Side-chain choices in a minibinder against UDP-glucose 4-epimerase

The target is a Burkholderiaceae UDP-glucose 4-epimerase, an enzyme that interconverts UDP-glucose and UDP-galactose. Its site consists mostly of loops, bordered by helices and strands, and faces a 71-residue, three-helix binder.

Target sequence: MADQIREGIAANTRSALLLGGNGFLGRHLARALTQRGVSVRIYDRGSHDDAEAGYAYFRGDFAAGERLAEALEGVDIVYHLISTTLPSTPHTHALFDVESNVCGTLRLLDQMRAAGVNRIVFTSSGGTVYGNPRTVPVPEDHQLQPLCSYGVTKVAIEGYLRLHASLGGLNAAVLRVANPYGPGKARIGVQGFIPTLFAKIAAEAPVEIWGNGSVVRDYLYVEDAVDAMLEAASWTGFRLYNVGSGVGHSLLDVVRTVERVTERAANIIYEPGRSFDVQEIYLDIGRITSETAWRPRVSLDAGCRRFWAAMK

Starting binder: MTKEELEEQLYELQFIFESSGDSDYSEEEIMEALKEAVEEIKKSGNKEIIKELKSQAKQYGKTELLELLES

Folding the sequences together gives this model.
């Protein structure tokens, strides 16, 4: 069944444009698409010093729309993975975030229409768009109350994608992705708890936990996230799904899992301080698993075992 | 920067630190933004927020941010 879904995507899609394709998710997606015979184009602002062979690269500023029309020529699908800016100052952060992400996406949609490209998959954030959820697991119809500029721009983009799809002529998939993890190169300053924990244990260094380690998140193995993006290429109309493991794990649950996987004890140092504003969030995946063939296949234990094996 | 603005920025950084999300920005652009943000945080004089941010940077492996905070 899974192989037939992947074969179906190869038959339907010949050329893909990955916005932000040189990042963590983008690299995994690009490899998976290439393995299925899809021609991959990478659009990214960054240096090509660590670029992988086998892709056409378009270096450009997404906010300015640089070379975007050129990058869209002959493309069957757009994967919109550009998702994050780091704050520089309070007064400029939100403005840059809106200009780069929201206005950039509106310009993208205009350019897609002009190029005859009618299919987009957007990575939104299951960890931020809901704010502090009232229930877990969090269903897609939960109120949207983002608590930061990053989440606000994701919600705004979701709204414009829904609007454009409802007006006809656009197939738009919105994936509210949990916390993806897995082996691979991450950009500086964008590492999660799991990679850090493995590095600390391998180095026999202390593992520092702010608070008591009871914070609960949804950790999704990167291959499962990519599989959802691949399946989304065949969807029609507007589709919006949580994409997660559907299981919550505390930081301490993660530590215990990694200890079991590595057969090494973590030297935990607790740092007292404020609790997180969002104590617990993990996603209800009932919609995607009932409406599509997608399901998460890699448990935290299995994903951590794969991560550890890749480090050796 | 006000206390409320610093707490909002800390909250946003917590989400970024927890995620493995992709960014359109180069490593150099990210480092410049971090340096600018850290300079504003340090100017606030709020030692508790600086301590909390150091602890989070350690937890999520944000080595370059930690170096800026400690410099």
């Amino acid at each position: 069944m899974a192989d037939q879904i992947r074969e179906g995507i190869a038959a339907n899609t010949r050329s893909a444009l990955l916005l932000g394709g040189n990042g963590f998710l983008g690299r995994h997606l690009a490899r998976a698409l290439t393995q299925r015979g899809v021609s991959v184009r990478i659009y990214d602002r960054g240096s090509h010093d660590d670029a992988e062979a086998g892709y056409a690269y378009f270096r450009g500023d997404f906010a300015a729309g640089e070379r975007l029309a050129e990058a869209l020529e002959g493309v069957d699908i757009v994967y919109h993975l550009i998702s994050t800016t780091l704050p520089s100052t309070p007064h400029t952060h939100a403005l840059f975030d809106v200009e780069s992400n929201v206005c950039g996406t509106l310009r993208l949609l205009d350019q897609m229409r002009a190029a005859g490209v009618n299919r987009i998959v957007f990575t939104s954030s299951g960890g931020t768009v809901y704010g502090n959820p009232r229930t877990v697991p969090v269903p897609e119809d939960h109120q949207l109350q983002p608590l930061c500029s990053y989440g606000v721009t994701k919600v705004a983009i979701e709204g414009y994608l829904r609007l454009h799809a409802s007006l006809g002529g656009l197939n738009a998939a919105v994936l509210r992705v949990a916390n993806p993890y897995g082996p691979g190169k991450a950009r500086i300053g964008v590492q999660g708890f799991i990679p850090t924990l493995f590095a600390k244990i391998a180095a026999e260094a202390p593992v520092e936990i702010w608070g008591n380690g009871s914070v609960v998140r949804d950790y999704l193995y990167v291959e499962d996230a990519v599989d959802a993006m691949l399946e989304a290429a065949s969807w029609t109309g507007f589709r919006l799904y949580n994409v997660g493991s559907g299981v919550g794990h505390s930081l301490l649950d993660v530590v215990r899992t990694v200890e079991r996987v590595t057969e090494r004890a973590a030297n935990i140092i607790y740092e007292p301080g404020r609790s997180f504003d969002v104590q617990e969030i993990y996603l209800d995946i009932g919609r995607i698993t009932s409406e599509t063939a997608w399901r998460p296949r890699v448990s935290l234990d299995a994903g951590c075992r794969r991560f550890w094996a890749a480090m050796k | 920067m006000t206390k409320e603005e610093l707490e909002e920025q800390l909250y946003e950084l917590q989400f970024i630190f927890e995620s493995s999300g992709d960014s359109d920005y180069s490593e150099e652009e990210i480092m410049e933004a971090l340096k600018e943000a850290v300079e504003e945080i340090k100017k606030s004089g709020n030692k508790e927020i600086i301590k909390e941010l150091k602890s989070q940077a350690k937890q999520y492996g944000k080595t370059e941010l930690l170096e800026l905070l400690e410099s």

Nothing here is measured in a lab: structures and binding effects alike are computational predictions. Each round is compared with the parent sequence, meaning the best design so far. Replacements are in the binder, and the contact partners named are the target's.

Round 1. Ser55Ala + Lys58Gly alters helix 3, where serine lies against Trp210 and Glu271 and lysine against Glu208. Predicted affinity is higher, so both carry forward. Alanine keeps serine's partners, the Gly58 backbone hydrogen-bonds to Lys200, and binder Gln59 now reaches Glu208. Removing a positive side chain near Lys200 may help.

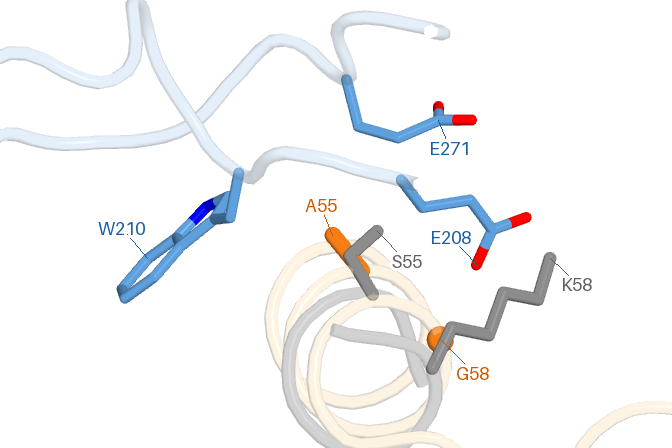
Ser55Ala + Lys58Gly near target Glu208, Trp210 and Glu271, with old side chains gray, new ones orange and target residues blue. Each close-up shows one of several predicted models, with close polar atoms joined by dashes; the text follows the consensus of the predictions, so the two can differ.

Round 2. In Glu18Met + Gln56Leu, the helix 1 glutamate starts out salt-bridged to Arg217, and the glutamine rests on Trp210. Predicted affinity is far lower, and the parent stays. Leucine keeps Trp210 and adds Phe276, while methionine touches Arg217 but cannot pair with its charge, the likelier cost.

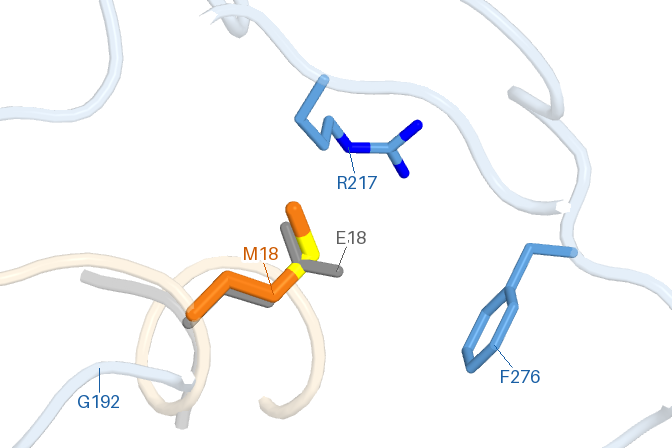
Glu18Met beside target Gly192, Arg217 and Phe276.

Round 3. Phe15Gly + Asp22Asn + Gln59Lys changes a ring contacting Thr128, Cys148 and Tyr150, a loop aspartate hydrogen-bonded to Ser83 and Tyr150, and a glutamine bonded to the Trp210 backbone. The variant is dropped with much lower predicted affinity. No reliable binding mode emerges, so lost bulk, lost charge and added charge all remain suspects.

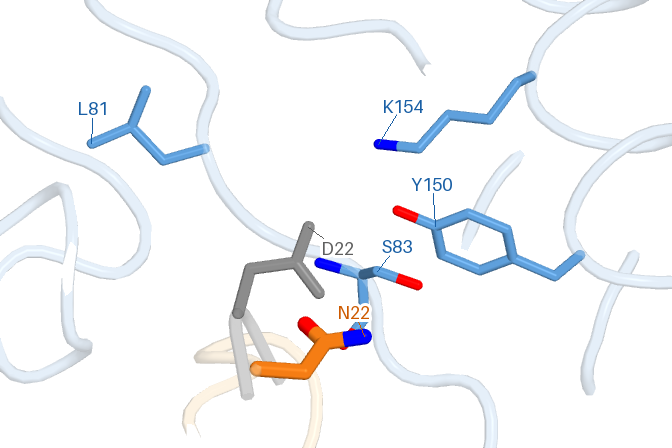
Asp22Asn laid onto the earlier pose, near target Leu81, Ser83, Tyr150 and Lys154.

Round 4. Next is Glu12Met + Ser23Thr + Ile30Leu. Glutamate hydrogen-bonds to His93, serine bonds to the Ser83 backbone, and isoleucine grazes Leu86. With higher predicted affinity, this becomes the parent sequence. Methionine settles against Thr85 and Cys148, leucine reaches Pro87 and Ile188, and threonine only brushes Ser83 and Thr85. The extra nonpolar contact plausibly outweighs the lost hydrogen bonds.

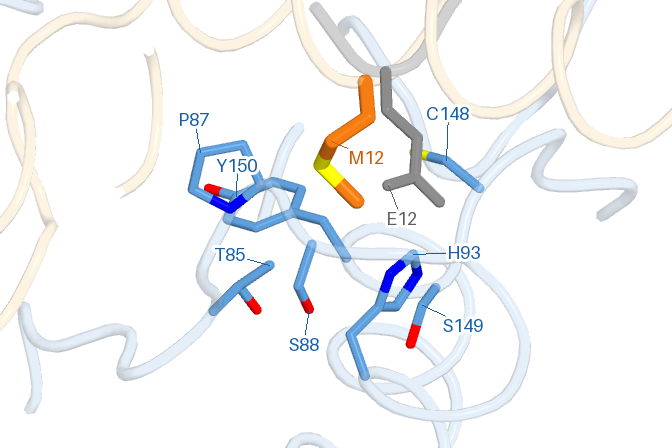
Glu12Met among target Thr85, Pro87, His93, Cys148 and Tyr150.

Round 5. Phe15Leu + Leu34Met + Gly58Trp involves the ring against Thr128 and Tyr150, a helix 2 leucine on Pro87, and the glycine bonded to Lys200. Predicted affinity comes out far lower, and none is kept. Tryptophan retains the backbone bond and adds contact with Lys200 and Glu208. However, Leu15 misses Tyr150 and Met34 only skims Pro87 and Val190, suggesting a looser fit.

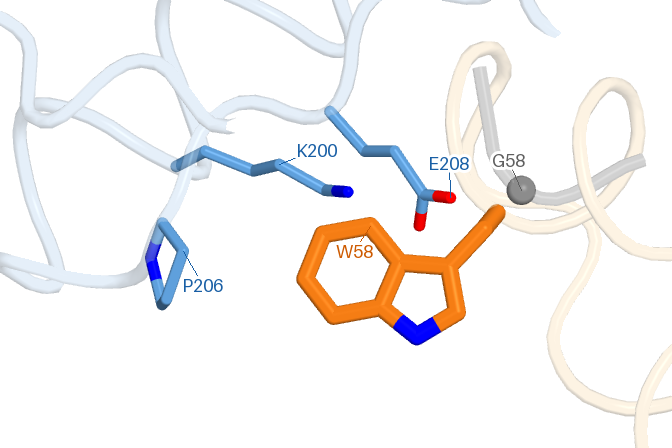
Gly58Trp next to target Lys200, Pro206 and Glu208.

Round 6. Phe15Ile + Asp24Tyr + Glu52Asp revisits the ring on Thr128 and Tyr150. The loop aspartate touches Arg45, Ile82 and Thr84 but sits near the acidic Asp44 and Asp61, and the glutamate contacts Trp210. Predicted affinity is higher, and all three are adopted. Isoleucine holds both partners and adds Cys148. Tyrosine hydrogen-bonds to Asp61 and lies against Arg45, Ala63 and Thr84, while Asp52 forms a salt bridge with Arg274. Exchanging charge repulsion for a hydrogen bond probably contributes, though no replacement is tested alone.

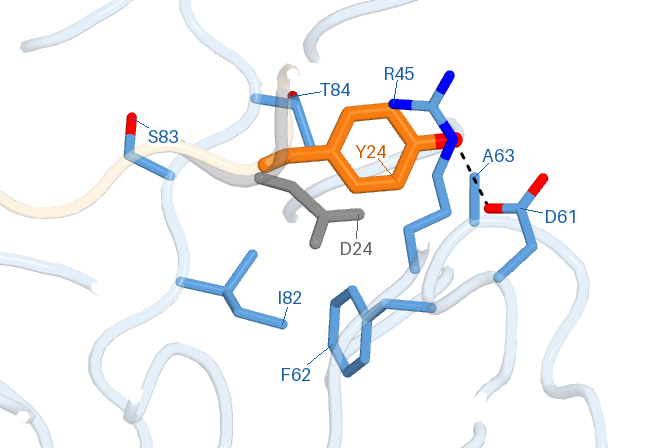
Asp24Tyr among target Arg45, Asp61, Ala63 and Thr84.

Round 7. Now take Asp22Glu + Asp52Asn + Tyr60Arg. In the parent, Asp22 hydrogen-bonds to the backbone of target Phe24, Leu25 and Gly26, Asp52 pairs with Arg274, and Tyr60 lies on Gly192 and Phe193. Predicted affinity is much lower, leaving the parent unchanged. The variant cannot be placed with confidence. A longer acid may not fit the backbone site, but losing the salt bridge or the ring could matter as much.

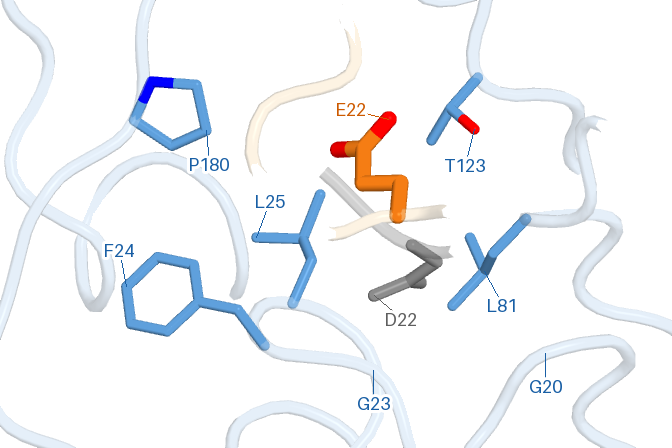
Asp22Glu near target Gly23, Phe24, Leu25 and Leu81.

Round 8. Glu8Ile + Glu18Arg replaces two helix 1 acids, one just reaching Pro90, Cys148 and Ser149, the other paired with Arg217. The pair is discarded, its predicted affinity far lower. Neither new residue holds a lasting contact, and binder Phe17 loses its backbone bond to Gly192. An arginine facing Arg217 likely turns attraction into repulsion.

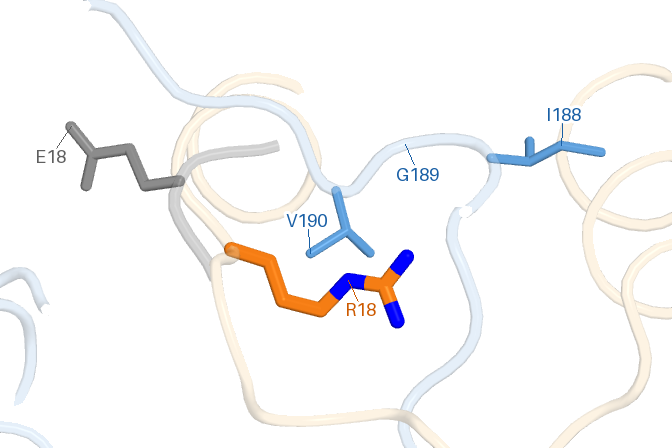
Glu18Arg near target Ile188, Gly189 and Val190, with the old binder laid onto the new pose.

Round 9. With Tyr24Trp + Glu29Arg, the old residues are the tyrosine bonded to Asp61 and a helix 2 glutamate salt-bridged to Arg45. Here predicted affinity is far lower, so the parent stands. Tryptophan makes broad contact, including Phe62 and Ile82, but loses the Asp61 hydrogen bond, and arginine merely grazes Leu86. Extra bulk apparently cannot make up for the lost polar pairings.

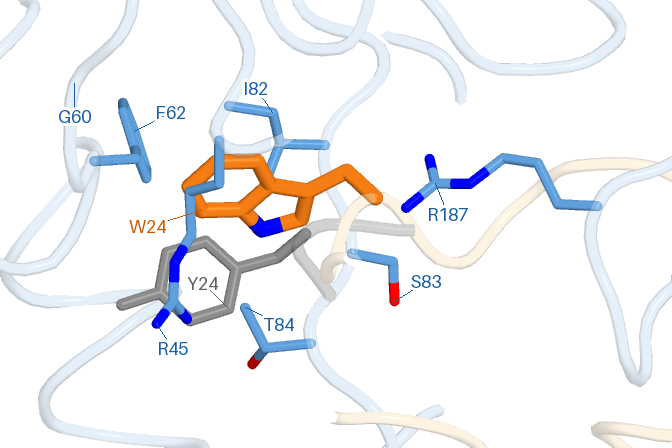
Tyr24Trp beside target Arg45, Phe62, Ile82 and Thr84.

Round 10. Ile15Arg + Glu27Val exchanges the isoleucine against Thr128, Cys148 and Tyr150 and a glutamate touching Arg187 and Ile188. Much lower predicted affinity rules the pair out. Arginine keeps the same neighbors, and valine retains only Arg187, so the contacts explain little. Burying a charge in an uncharged patch may be costly, as may removing an acid beside Arg187.

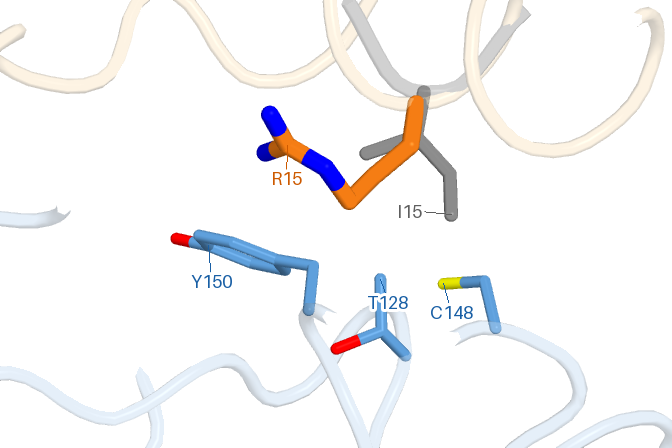
Ile15Arg against target Thr128, Cys148 and Tyr150.

Round 11. Leu10Ile + Asp22Asn + Leu34Ser covers a leucine on Phe276, the aspartate bonded to the backbone of target residues 24 to 26, and the leucine on Pro87. Predicted affinity is far lower, and nothing carries forward. There is no dependable pose to inspect. Asparagine should accept backbone hydrogen bonds less strongly than aspartate, and serine offers Pro87 little nonpolar surface.

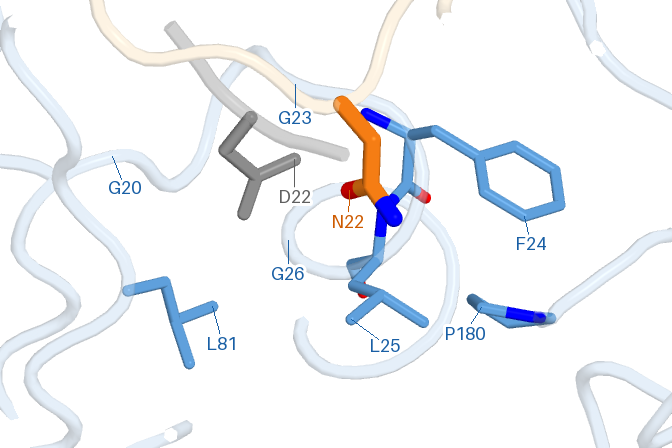
Asp22Asn laid onto the earlier pose, near target Gly23, Phe24, Leu25 and Gly26.

Round 12. Glu18Lys + Ala33Met changes the partner of Arg217 and a helix 2 alanine against Leu86 and Pro87. The parent is retained, since predicted affinity is much lower. The variant's placement is uncertain. Methionine might crowd the loop, but this result, like the methionine and arginine tried at position 18, fits a need for negative charge there.

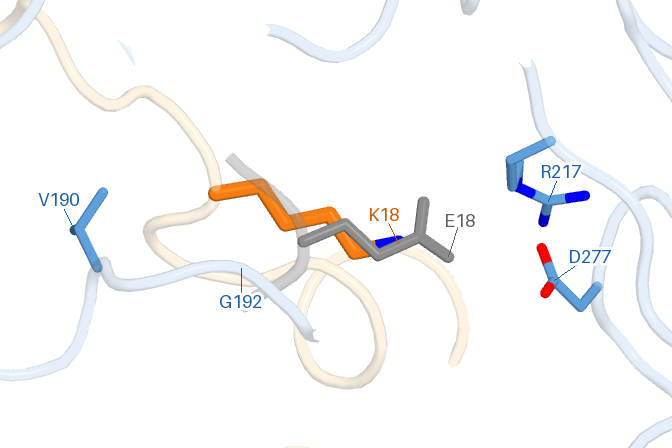
Glu18Lys laid onto the earlier pose, near target Val190, Gly192, Arg217 and Asp277.

Round 13. In Gln9Asn + Ser20Gly, the helix 1 glutamine lightly touches Pro87, Ser88 and Thr89, while the loop serine contacts Phe24 and bonds to the Pro180 backbone. Predicted affinity is higher, and both join the parent sequence. Asparagine nestles against Pro87 and Ser88 and hydrogen-bonds to the Ser88 backbone, and binder Met12 gains Thr85 and Pro87. Glycine only brushes Gln191. The shorter amide may let the helix sit closer.

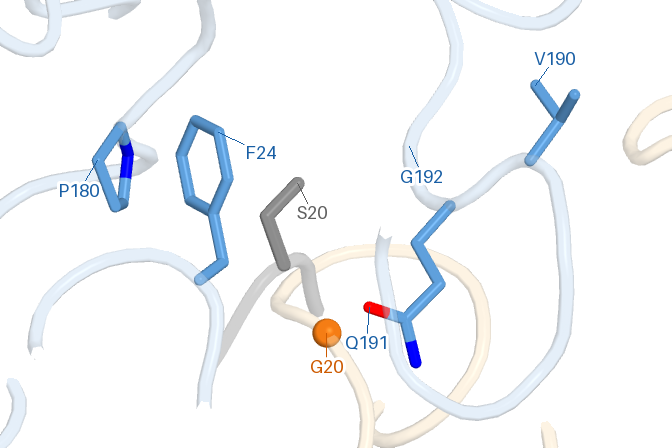
Ser20Gly near target Phe24, Pro180 and Gln191.

Round 14. Tyr25His + Leu34Met + Glu39Arg replaces a loop tyrosine that touches Leu86 and bonds to the Thr84 backbone, the leucine against Pro87 and Ile188, and a glutamate with no stable partner. Predicted affinity is far lower, so the parent remains. The binder shifts, histidine ends up by Ile188, Gly189 and Thr196, and neither methionine nor arginine holds a contact. Losing the tyrosine and leucine anchors probably lets it slide.

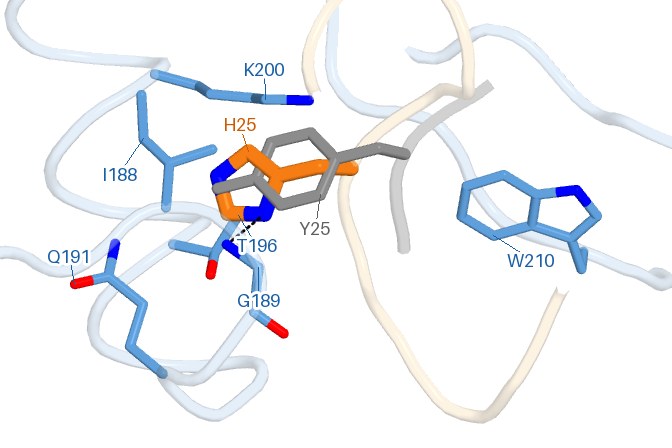
Tyr25His near target Ile188, Gly189 and Thr196, with the old binder laid onto the new pose.

The best design combines rounds 1, 4, 6 and 13. Its interface is confidently modelled, and its predicted affinity is far higher than the starting binder's.

Final binder: MTKEELEENLYMLQIIFESGGDTYYSEEELMEALKEAVEEIKKSGNKEIIKDLKAQAGQYGKTELLELLES

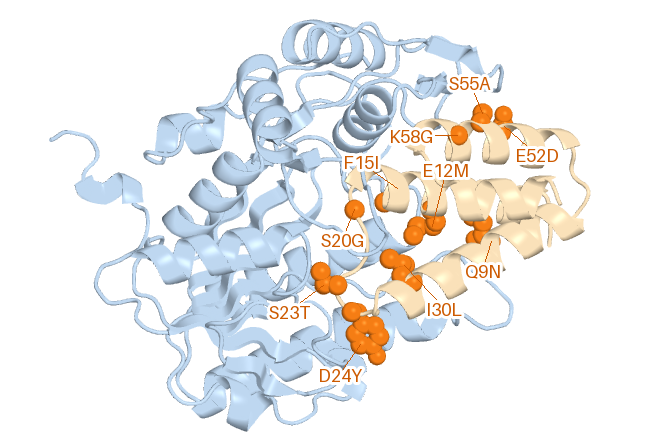
The final complex, with the target pale blue, the binder pale orange and side chains that differ from the start as orange spheres.

Because replacements come in groups, the preferences of single positions are inferences. The predictions favor uncharged, nonpolar contact with the target's Thr85 to Pro87 loop, Thr128, Cys148, Tyr150 and Ile188, supplied by binder Met12, Ile15, Leu30 and Leu34. They favor binder acids Glu18, Glu29 and Asp52 opposite target Arg217, Arg45 and Arg274, respectively. They also favor hydrogen bonds from binder Tyr24 to Asp61 and from binder Asn9, Tyr25 and Gln59 to the target backbone, with small residues at binder positions 20, 55 and 58.

The predictions argue against neutralizing or reversing those acids, placing an acid beside target Asp61, and putting glycine, leucine or arginine at binder position 15 or methionine or serine at 34. Binder Asp22 is also best left alone: it shows no clear contact in the final model, yet every variant that replaces it loses a reliable pose.